Nanobody design against the phage gp6-like head-tail connector protein

The target is the phage gp6-like head-tail connector protein from Paraferrimonas haliotis.

Target sequence: MITIRALQPRLNDLSNAGMQKLMINLETVKKQVHIEDDDTEHDVLLGVYISAAKKHVADYLNRTVYWPEDIKPEESLRPEHWMDANEPCELAGLLVIAHWFANRESVVVGTITSEVPQGFKALLNPYRIINV

Starting nanobody, numbered sequentially along the chain: QVQLVESGGGLVQAGGSLRLSCAASGRTFSIFTMGWFRQAPGKEREFVAAIILSIDKTYYADSVKGRFTISRDNAKNTVYLQMNSLKPEDTAVYYCAALANSIEIDDEDEYDYWGQGTQVTVSS

Co-folded model of the target and the binder:
């Protein structure tokens, strides 16, 4: 008699792998800003916004933030106060991208303002490092 | 703050292939796009190809589509230009460039950092 129990470890592995892929990518950003996946008109702009958002999150936290796609150096070589990106980092990044996209006619990368939407600071404040 | 070093140039016969490399160093976390430009003697520098680093999306000048491929090595901060089916008109100095403050990926005036260039010569 063959039991179903022998197959369960594989299903759990797939579930865990899927949940560990939270990151800011073009597909996720398009959903956030309500653009169809096959609409490529804004790909260049959104690609730049993704890079800028990651930088903005890290700058606000005053930390080096490693996203899931980043290659980390050995721990002894990592900057002090490094962290892995977490869900608040992702949400804050998506929030600021949506803000920039909504105002894109008056904003370019080199003049992206430090003005951030409500909630950006609230999401990130628990993880922030304050230098003296 | 960012330094770019090209390599892989040389002399090749028409129909041949070359692979150019561009190694980036310094504050590379601040760049969004890397691209290739070329300048033939007596001509203005022209766009060849670019890759947007955050999404790995590539763009090409019409004159090189289907023959040239831009790619990158995530582990080494290095961008490549694979040049196939080379023609004498591809003869130029090829420059690697990086974009940190603009979305105009094919406008040389918007690129912030430039390499020294590598000569590619295609003989008939």
């Amino acid at each position: 008699m063959i039991t179903i129990r022998a197959l369960q470890p594989r299903l759990n592995d797939l579930s865990n792998a899927g949940m560990q892929k939270l990151m800011i990518n073009l597909e996720t950003v398009k959903k956030q800003v309500h653009i169809e996946d096959d609409d490529t008109e804004h790909d260049v702009l959104l690609g730049v916004y993704i890079s800028a958002a990651k930088k903005h999150v890290a700058d606000y936290l005053n930390r080096t933030v490693y996203w899931p796609e980043d290659i980390k150096p050995e721990e002894s070589l990592r900057p002090e106060h490094w962290m892995d990106a977490n869900e608040p980092c992702e949400l804050a990044g998506l929030l600021v991208i949506a803000h920039w996209f909504a105002n894109r006619e008056s904003v370019v990368v080199g003049t992206i303002t430090s003005e951030v939407p409500q909630g950006f600071k609230a999401l990130l404040n628990p993880y922030r490092i304050i230098n003296v | 703050q960012v330094q770019l070093v090209e390599s892989g140039g040389g002399l090749v016969q028409a129909g041949g292939s070359l692979r150019l490399s561009c190694a980036a160093s310094g504050r590379t976390f601040s760049i969004f796009t890397m691209g290739w430009f070329r300048q033939a003697p007596g001509k203005e520098r022209e766009f060849v190809a670019a890759i947007i680093l955050s999404i790995d999306k590539t763009y090409y000048a019409d004159s090189v589509k289907g023959r040239f491929t831009i790619s990158r090595d995530n582990a080494k901060n290095t961008v490549y230009l694979q040049m196939n089916s080379l023609k004498p008109e591809d003869t130029a100095v090829y420059y690697c460039a990086a974009l940190a403050n603009s979305i105009e990926i094919d406008d040389e005036d918007e690129y912030d950092y430039w390499g020294q260039g590598t000569q590619v010569t295609v003989s008939s």

Nothing here has been assayed, and every structure and effect on binding is a model's prediction.

The first mutant carries Ala100Tyr in the binder's CDR3. The starting design has no reliable pose, so no contacts can be assigned to Ala100. The Ala100Tyr variant looks, in the prediction, like a far better binder than the start. Tyr100 packs against the target's helical Ala52 and Lys55. An aromatic ring can cover alanine and the hydrocarbon stem of lysine, which probably supplies an anchor that a methyl group cannot. This mutant becomes the running best.

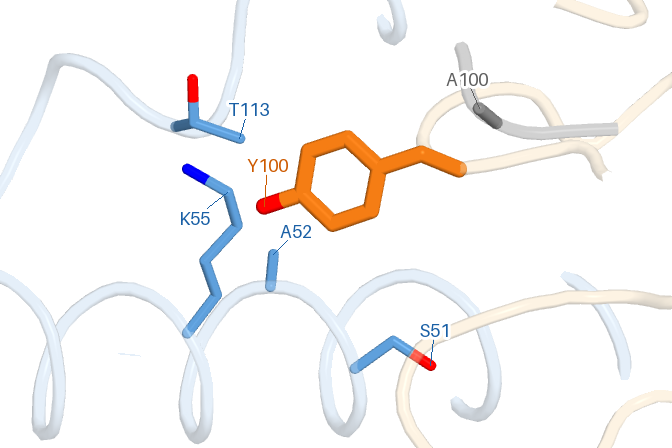
Ala100Tyr beside target Ser51, Ala52, Lys55 and Thr113, with the old side chain in gray, the new one in orange and target residues in blue. Each close-up shows one of several predicted models, with close polar atoms joined by dashes; a bond that most other predictions lack is treated as absent in the text.

Ser54Asn alters CDR2, where the serine hydrogen-bonds to the target's Gly47 backbone and Ser51 and packs against Ile50 and Ser51. Our model estimates that Ser54Asn leaves binding about the same. Asn54 keeps the bond to Gly47 and packs there, but gives up Ile50 and Ser51. Elsewhere, binder Phe32 gains target Gly47 and Val48, while binder Ile31 loses its backbone bond to Ser51 and Tyr100 leaves Lys55. The gains and losses seem to cancel, and Ser54 stays.

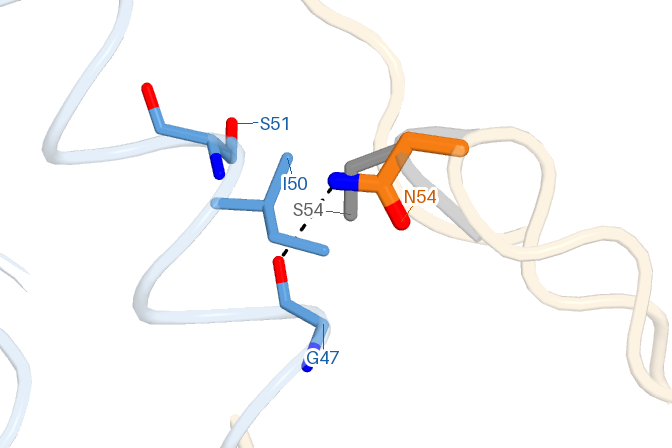
Ser54Asn with target Gly47, Ile50 and Ser51.

The next mutant combines Arg27Phe in CDR1 with Ser54Leu and Tyr59Thr in CDR2. Arg27 has no consistent contact, Ser54 bonds to target Gly47 and Ser51, and Tyr59 rests on target Val44. The predicted affinity of this variant, set against the running best, comes out far behind. No reliable pose remains. Leucine cannot make serine's side-chain hydrogen bonds and threonine offers Val44 less surface, but neither change can be singled out.

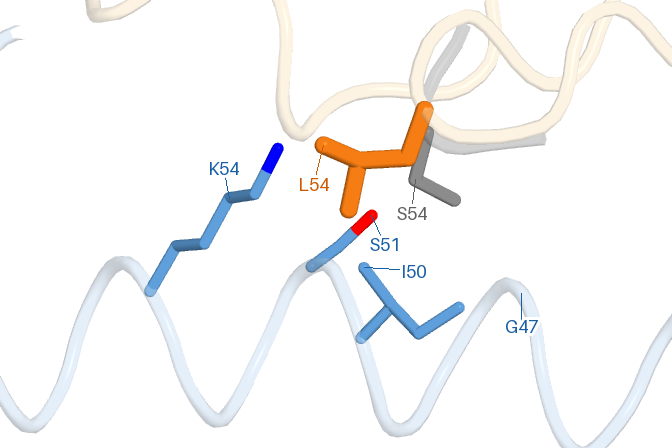
Ser54Leu laid onto the earlier design's pose, with target Gly47, Ile50, Ser51 and Lys54.

Ile103Leu changes a CDR3 residue that sits against the target's Val44, Leu45 and Val48. In the model, Ile103Leu appears to impair binding severely. The binder's placement becomes uncertain. Both side chains are hydrophobic and equal in size, so their different branching may matter in this background, though the contacts do not explain so large an effect.

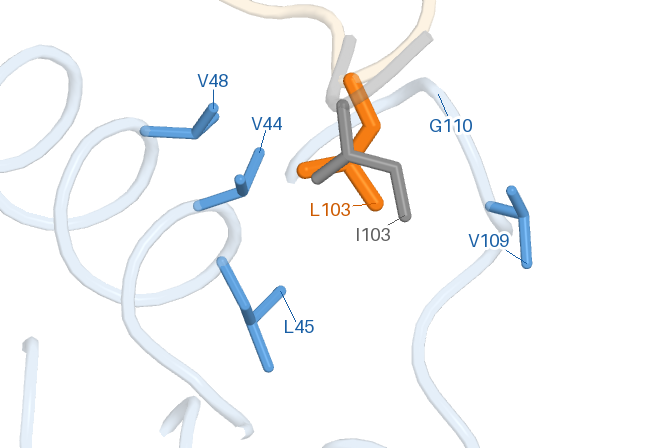
Ile103Leu with target Val44, Leu45, Val48, Val109 and Gly110.

Ser102Tyr replaces the neighboring CDR3 residue, which only grazes target Val48. Assessed computationally, the Ser102Tyr binder underperforms the running best by a wide margin. It has no dependable pose. A large ring may not fit between the loop and the target helix, or it may distort the loop that carries Tyr100 and Ile103.

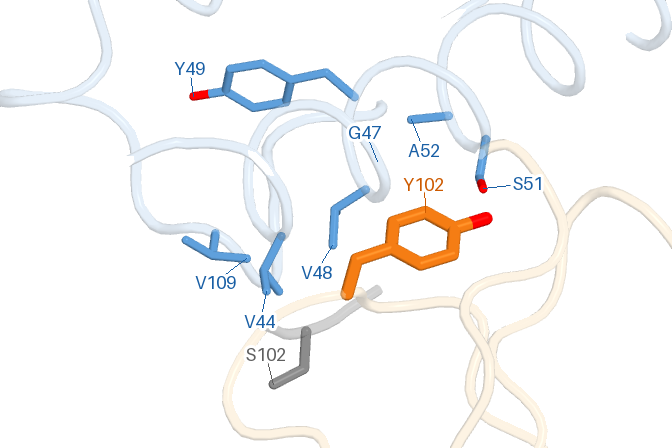
Ser102Tyr laid onto the earlier design's pose, with target Val44, Gly47, Val48, Tyr49, Ser51, Ala52 and Val109.

Ile31Leu falls in CDR1, where Ile31 hydrogen-bonds through its backbone to target Ser51. In the Ile31Leu variant, the modelled bond with the target is weaker than in the running best. The pose is no longer well defined. Leucine has the same backbone groups, so the known contact offers no clear explanation.

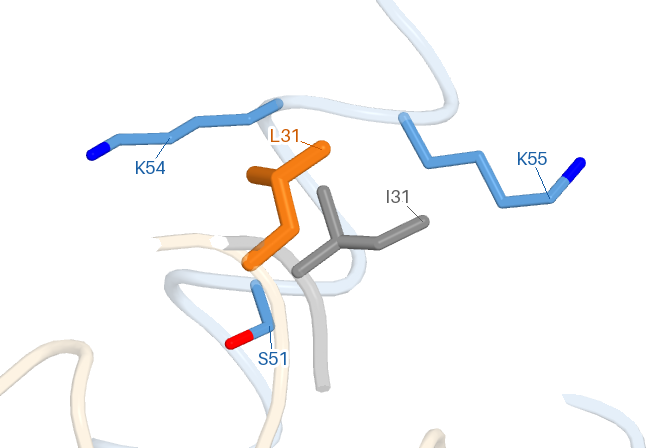
Ile31Leu with target Ser51, Lys54 and Lys55.

Another mutant joins Ile55Val in CDR2 to Asn101Ala and Ile103Leu in CDR3. Ile55 packs against target Leu26, Asp43 and Gly47, Asn101 brushes Val48 and the stretch from Val109 to Thr113, and Ile103 covers Val44, Leu45 and Val48. This variant looks like a much worse binder than the running best in the prediction. The model cannot place it with confidence. Ile103Leu already has that effect alone, so little can be concluded about the two shortened side chains.

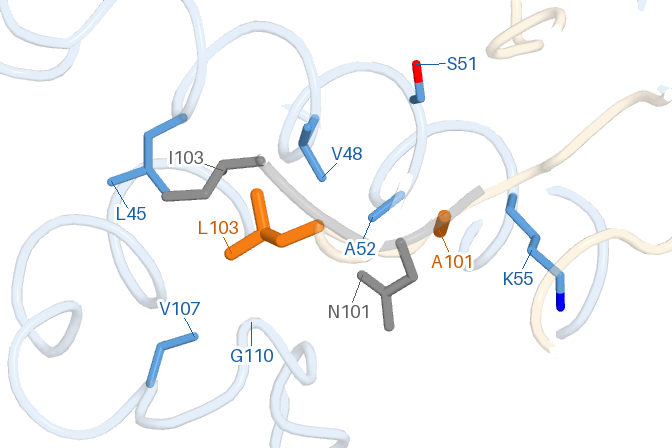
Ile103Leu and Asn101Ala with target Leu45, Val48, Ser51, Ala52, Lys55, Val107 and Gly110.

Asn101Ser is a single change to the CDR3 residue that lightly touches target Val48 and Val109 through Thr113. Our model estimates that Asn101Ser diminishes binding. Ser101 retains only faint contact with Val48 and Gly110. The shorter polar side chain probably leaves an already loose part of the interface emptier.

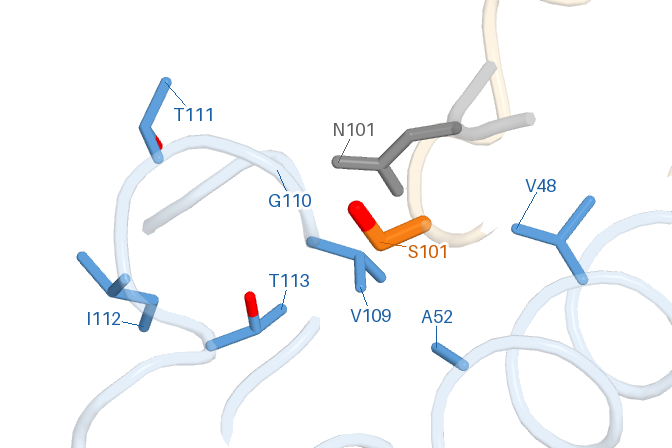
Asn101Ser with target Val48, Ala52 and Val109 through Thr113.

Ile52Leu affects a CDR2 residue packed against target Val44 and Gly47. Set against the running best, the computed affinity of the Ile52Leu variant comes out far behind. No trustworthy pose emerges. Glycine lets a partner approach the helix closely, and isoleucine, which branches near its backbone, may fit that shallow surface better than leucine.

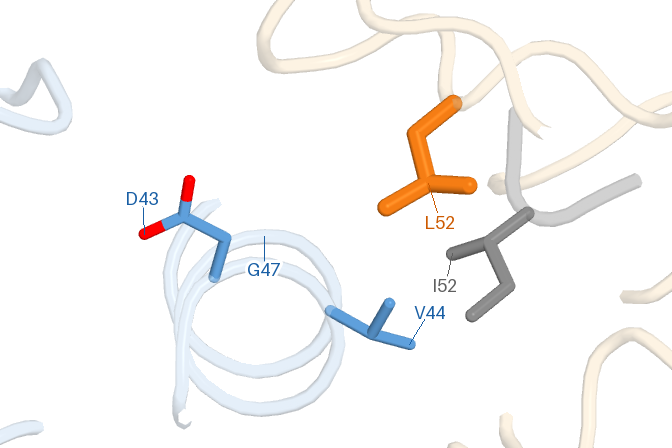
Ile52Leu with target Asp43, Val44 and Gly47.

Ser30Ile, Tyr59His and Ile103His together alter all three CDRs. Ser30 skims target Ser51 and Asp70, Tyr59 lies on Val44, and Ile103 lies on Val44, Leu45 and Val48. These changes appear to impair predicted binding greatly. The mutant lacks a reliable pose. Putting polar histidines against the hydrophobic patch around Val44 is a plausible cause, although the individual effects cannot be separated.

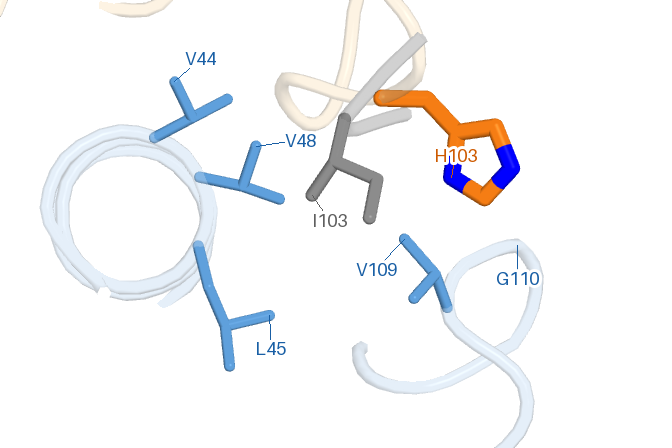
Ile103His laid onto the earlier design's pose, with target Val44, Leu45, Val48, Val109 and Gly110.

The following mutant has Thr28Gly in CDR1 with Asn101Leu and Ile103Leu in CDR3. Thr28 makes no lasting contact, Asn101 grazes target Val48 and Val109 through Thr113, and Ile103 packs against Val44, Leu45 and Val48. Assessed in the model, this binder outperforms the running best. Leu101 packs against Ala52, and Leu103 keeps the isoleucine's partners while adding Val109. Gly28 still makes no steady contact, but nearby binder Arg27 now reaches target Thr64, and Ile31 packs against Ser51.

Since Ile103Leu fares badly alone and in the mutant with Ala101, its effect seems to depend on its companions. Leu101 may seat CDR3 so that Leu103 fits, or Gly28 may let CDR1 adjust, but no mutant isolates either. All three changes enter the running best.

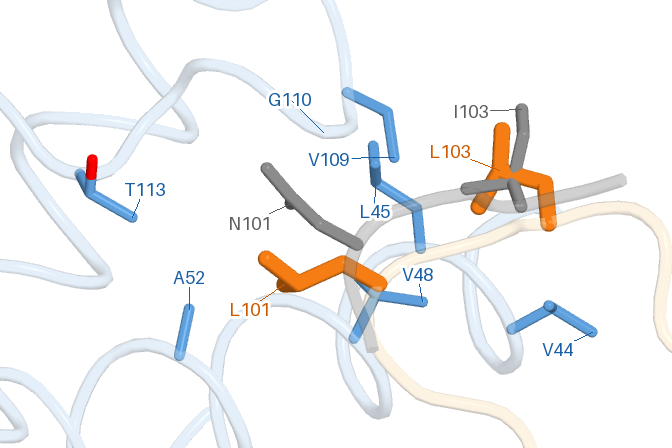
Ile103Leu and Asn101Leu with target Val44, Leu45, Val48, Ala52, Val109, Gly110 and Thr113.

Ile55Lys replaces the CDR2 residue lying against target Leu26, Asp43 and Gly47. In the Ile55Lys variant, the bond with the target is predicted to be much weaker than in the running best. A well-defined pose is lost. Although lysine could in principle pair with Asp43, this spot probably needs compact hydrophobic packing against Leu26 and Gly47, where burying a charge would be costly.

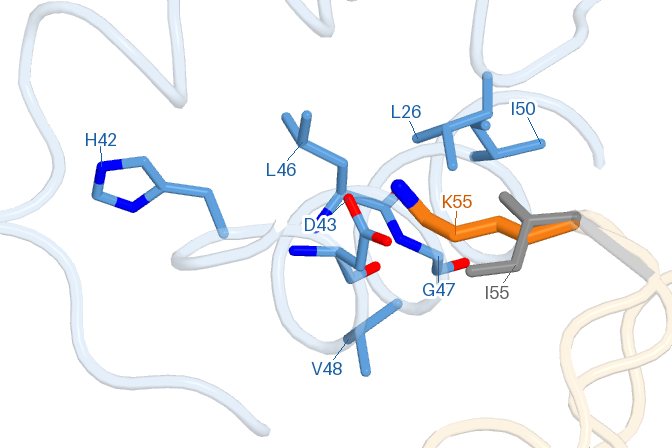
Ile55Lys laid onto the earlier design's pose, with target Leu26, His42, Asp43, Leu46, Gly47, Val48 and Ile50.

Ile31Asp returns to CDR1, where Ile31 now both packs against target Ser51 and bonds to it through the backbone. The Ile31Asp variant looks like a far better predicted binder than the running best. Asp31 keeps the backbone bond and forms a salt bridge with target Lys54. Binder Arg27 gains a hydrogen bond to the backbone of target Val65, and Leu101 takes over from Tyr100 in packing against Ser51. The charge pair is the likely driver, offering Lys54 something neither isoleucine nor leucine can. Asp31 joins the running best.

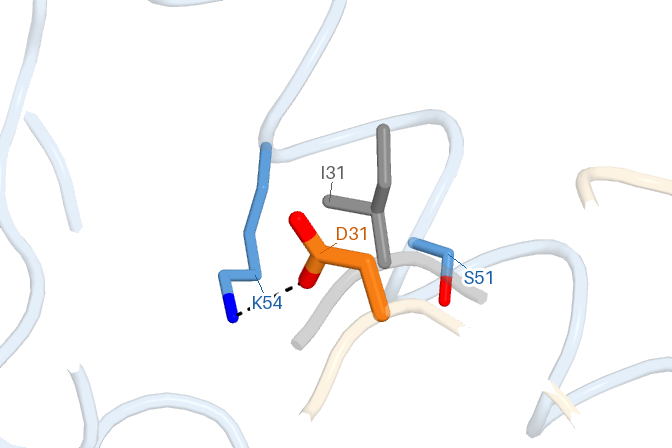
Ile31Asp with target Ser51 and Lys54.

Ser30Met, Ile55Asn and Tyr100Gln come as one mutant. Ser30 now packs against target Glu69, Ile55 against Leu26, Asp43 and Gly47, and Tyr100 against Lys55. Our model estimates that the combination sharply diminishes binding. It yields no dependable pose. Two packing residues become polar amides, which plausibly weakens both the CDR2 and CDR3 anchors, though Met30 could also contribute. The running best stays.

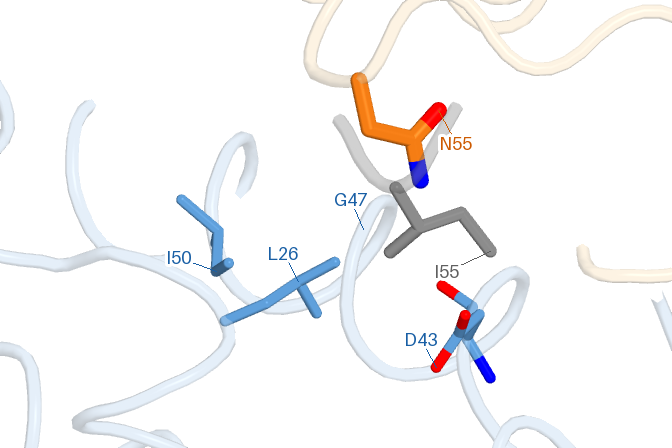
Ile55Asn with target Leu26, Asp43, Gly47 and Ile50.

Ser30Ala, Asp31Lys and Leu101Arg change CDR1 and CDR3 together. Ser30 touches target Glu69, Asp31 bonds to Ser51 and pairs with Lys54, and Leu101 packs against Ser51, Ala52 and Lys55. The modelled affinity of this variant comes out far behind the running best. Its position on the target is uncertain. The mutant removes the salt bridge and puts positive charges where they would face Lys54 and Lys55, so repulsion is likely, though no single change can be blamed.

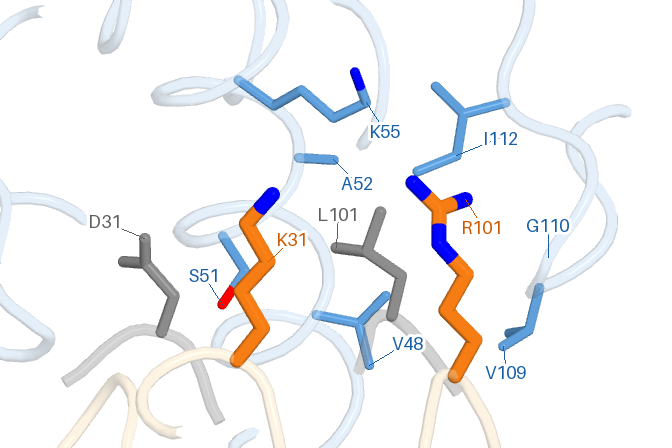
Leu101Arg and Asp31Lys with target Val48, Ser51, Ala52, Lys55, Val109, Gly110 and Ile112.

The best design overall carries Thr28Gly, Ile31Asp, Ala100Tyr, Asn101Leu and Ile103Leu. It is predicted to bind far better than the start, with a confidently modelled interface.

Final sequence: QVQLVESGGGLVQAGGSLRLSCAASGRGFSDFTMGWFRQAPGKEREFVAAIILSIDKTYYADSVKGRFTISRDNAKNTVYLQMNSLKPEDTAVYYCAALYLSLEIDDEDEYDYWGQGTQVTVSS

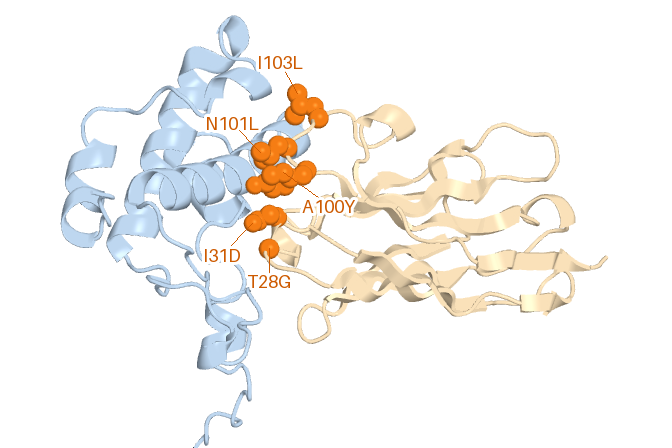
The whole final complex, with the target in pale blue, the binder in pale orange and the side chains that differ from the start as orange spheres.

The predictions favor a binder that covers the target's helical face from Asp43 to Lys55 with closely fitted hydrophobic side chains. In CDR3, that means an aromatic Tyr100 against Lys55, Leu101 against Ser51, Ala52 and Lys55, and an aliphatic residue at 103 against Val44, Leu45 and Val48. Leucine at 103 is favored only in the company of Leu101 and Gly28. In CDR2, Ile52 and Tyr59 cover Val44, Ile55 meets Leu26, Asp43 and Gly47, and a small polar residue at 54, serine or asparagine, bonds to the Gly47 backbone.

In CDR1, the model favors an acidic residue at 31 to pair with target Lys54. Binder Arg27, Ser30 and framework Asn77 extend the interface onto the target loop from Thr64 to Ile71. The predictions argue against bulk at 102, lysine at 55 and serine at 101. Less directly, from combined changes, they disfavor polar replacements for the packing residues and positive charge facing Lys54 and Lys55. Even isoleucine-to-leucine swaps call for care, since each one made alone, at 31, 52 or 103, weakens predicted binding.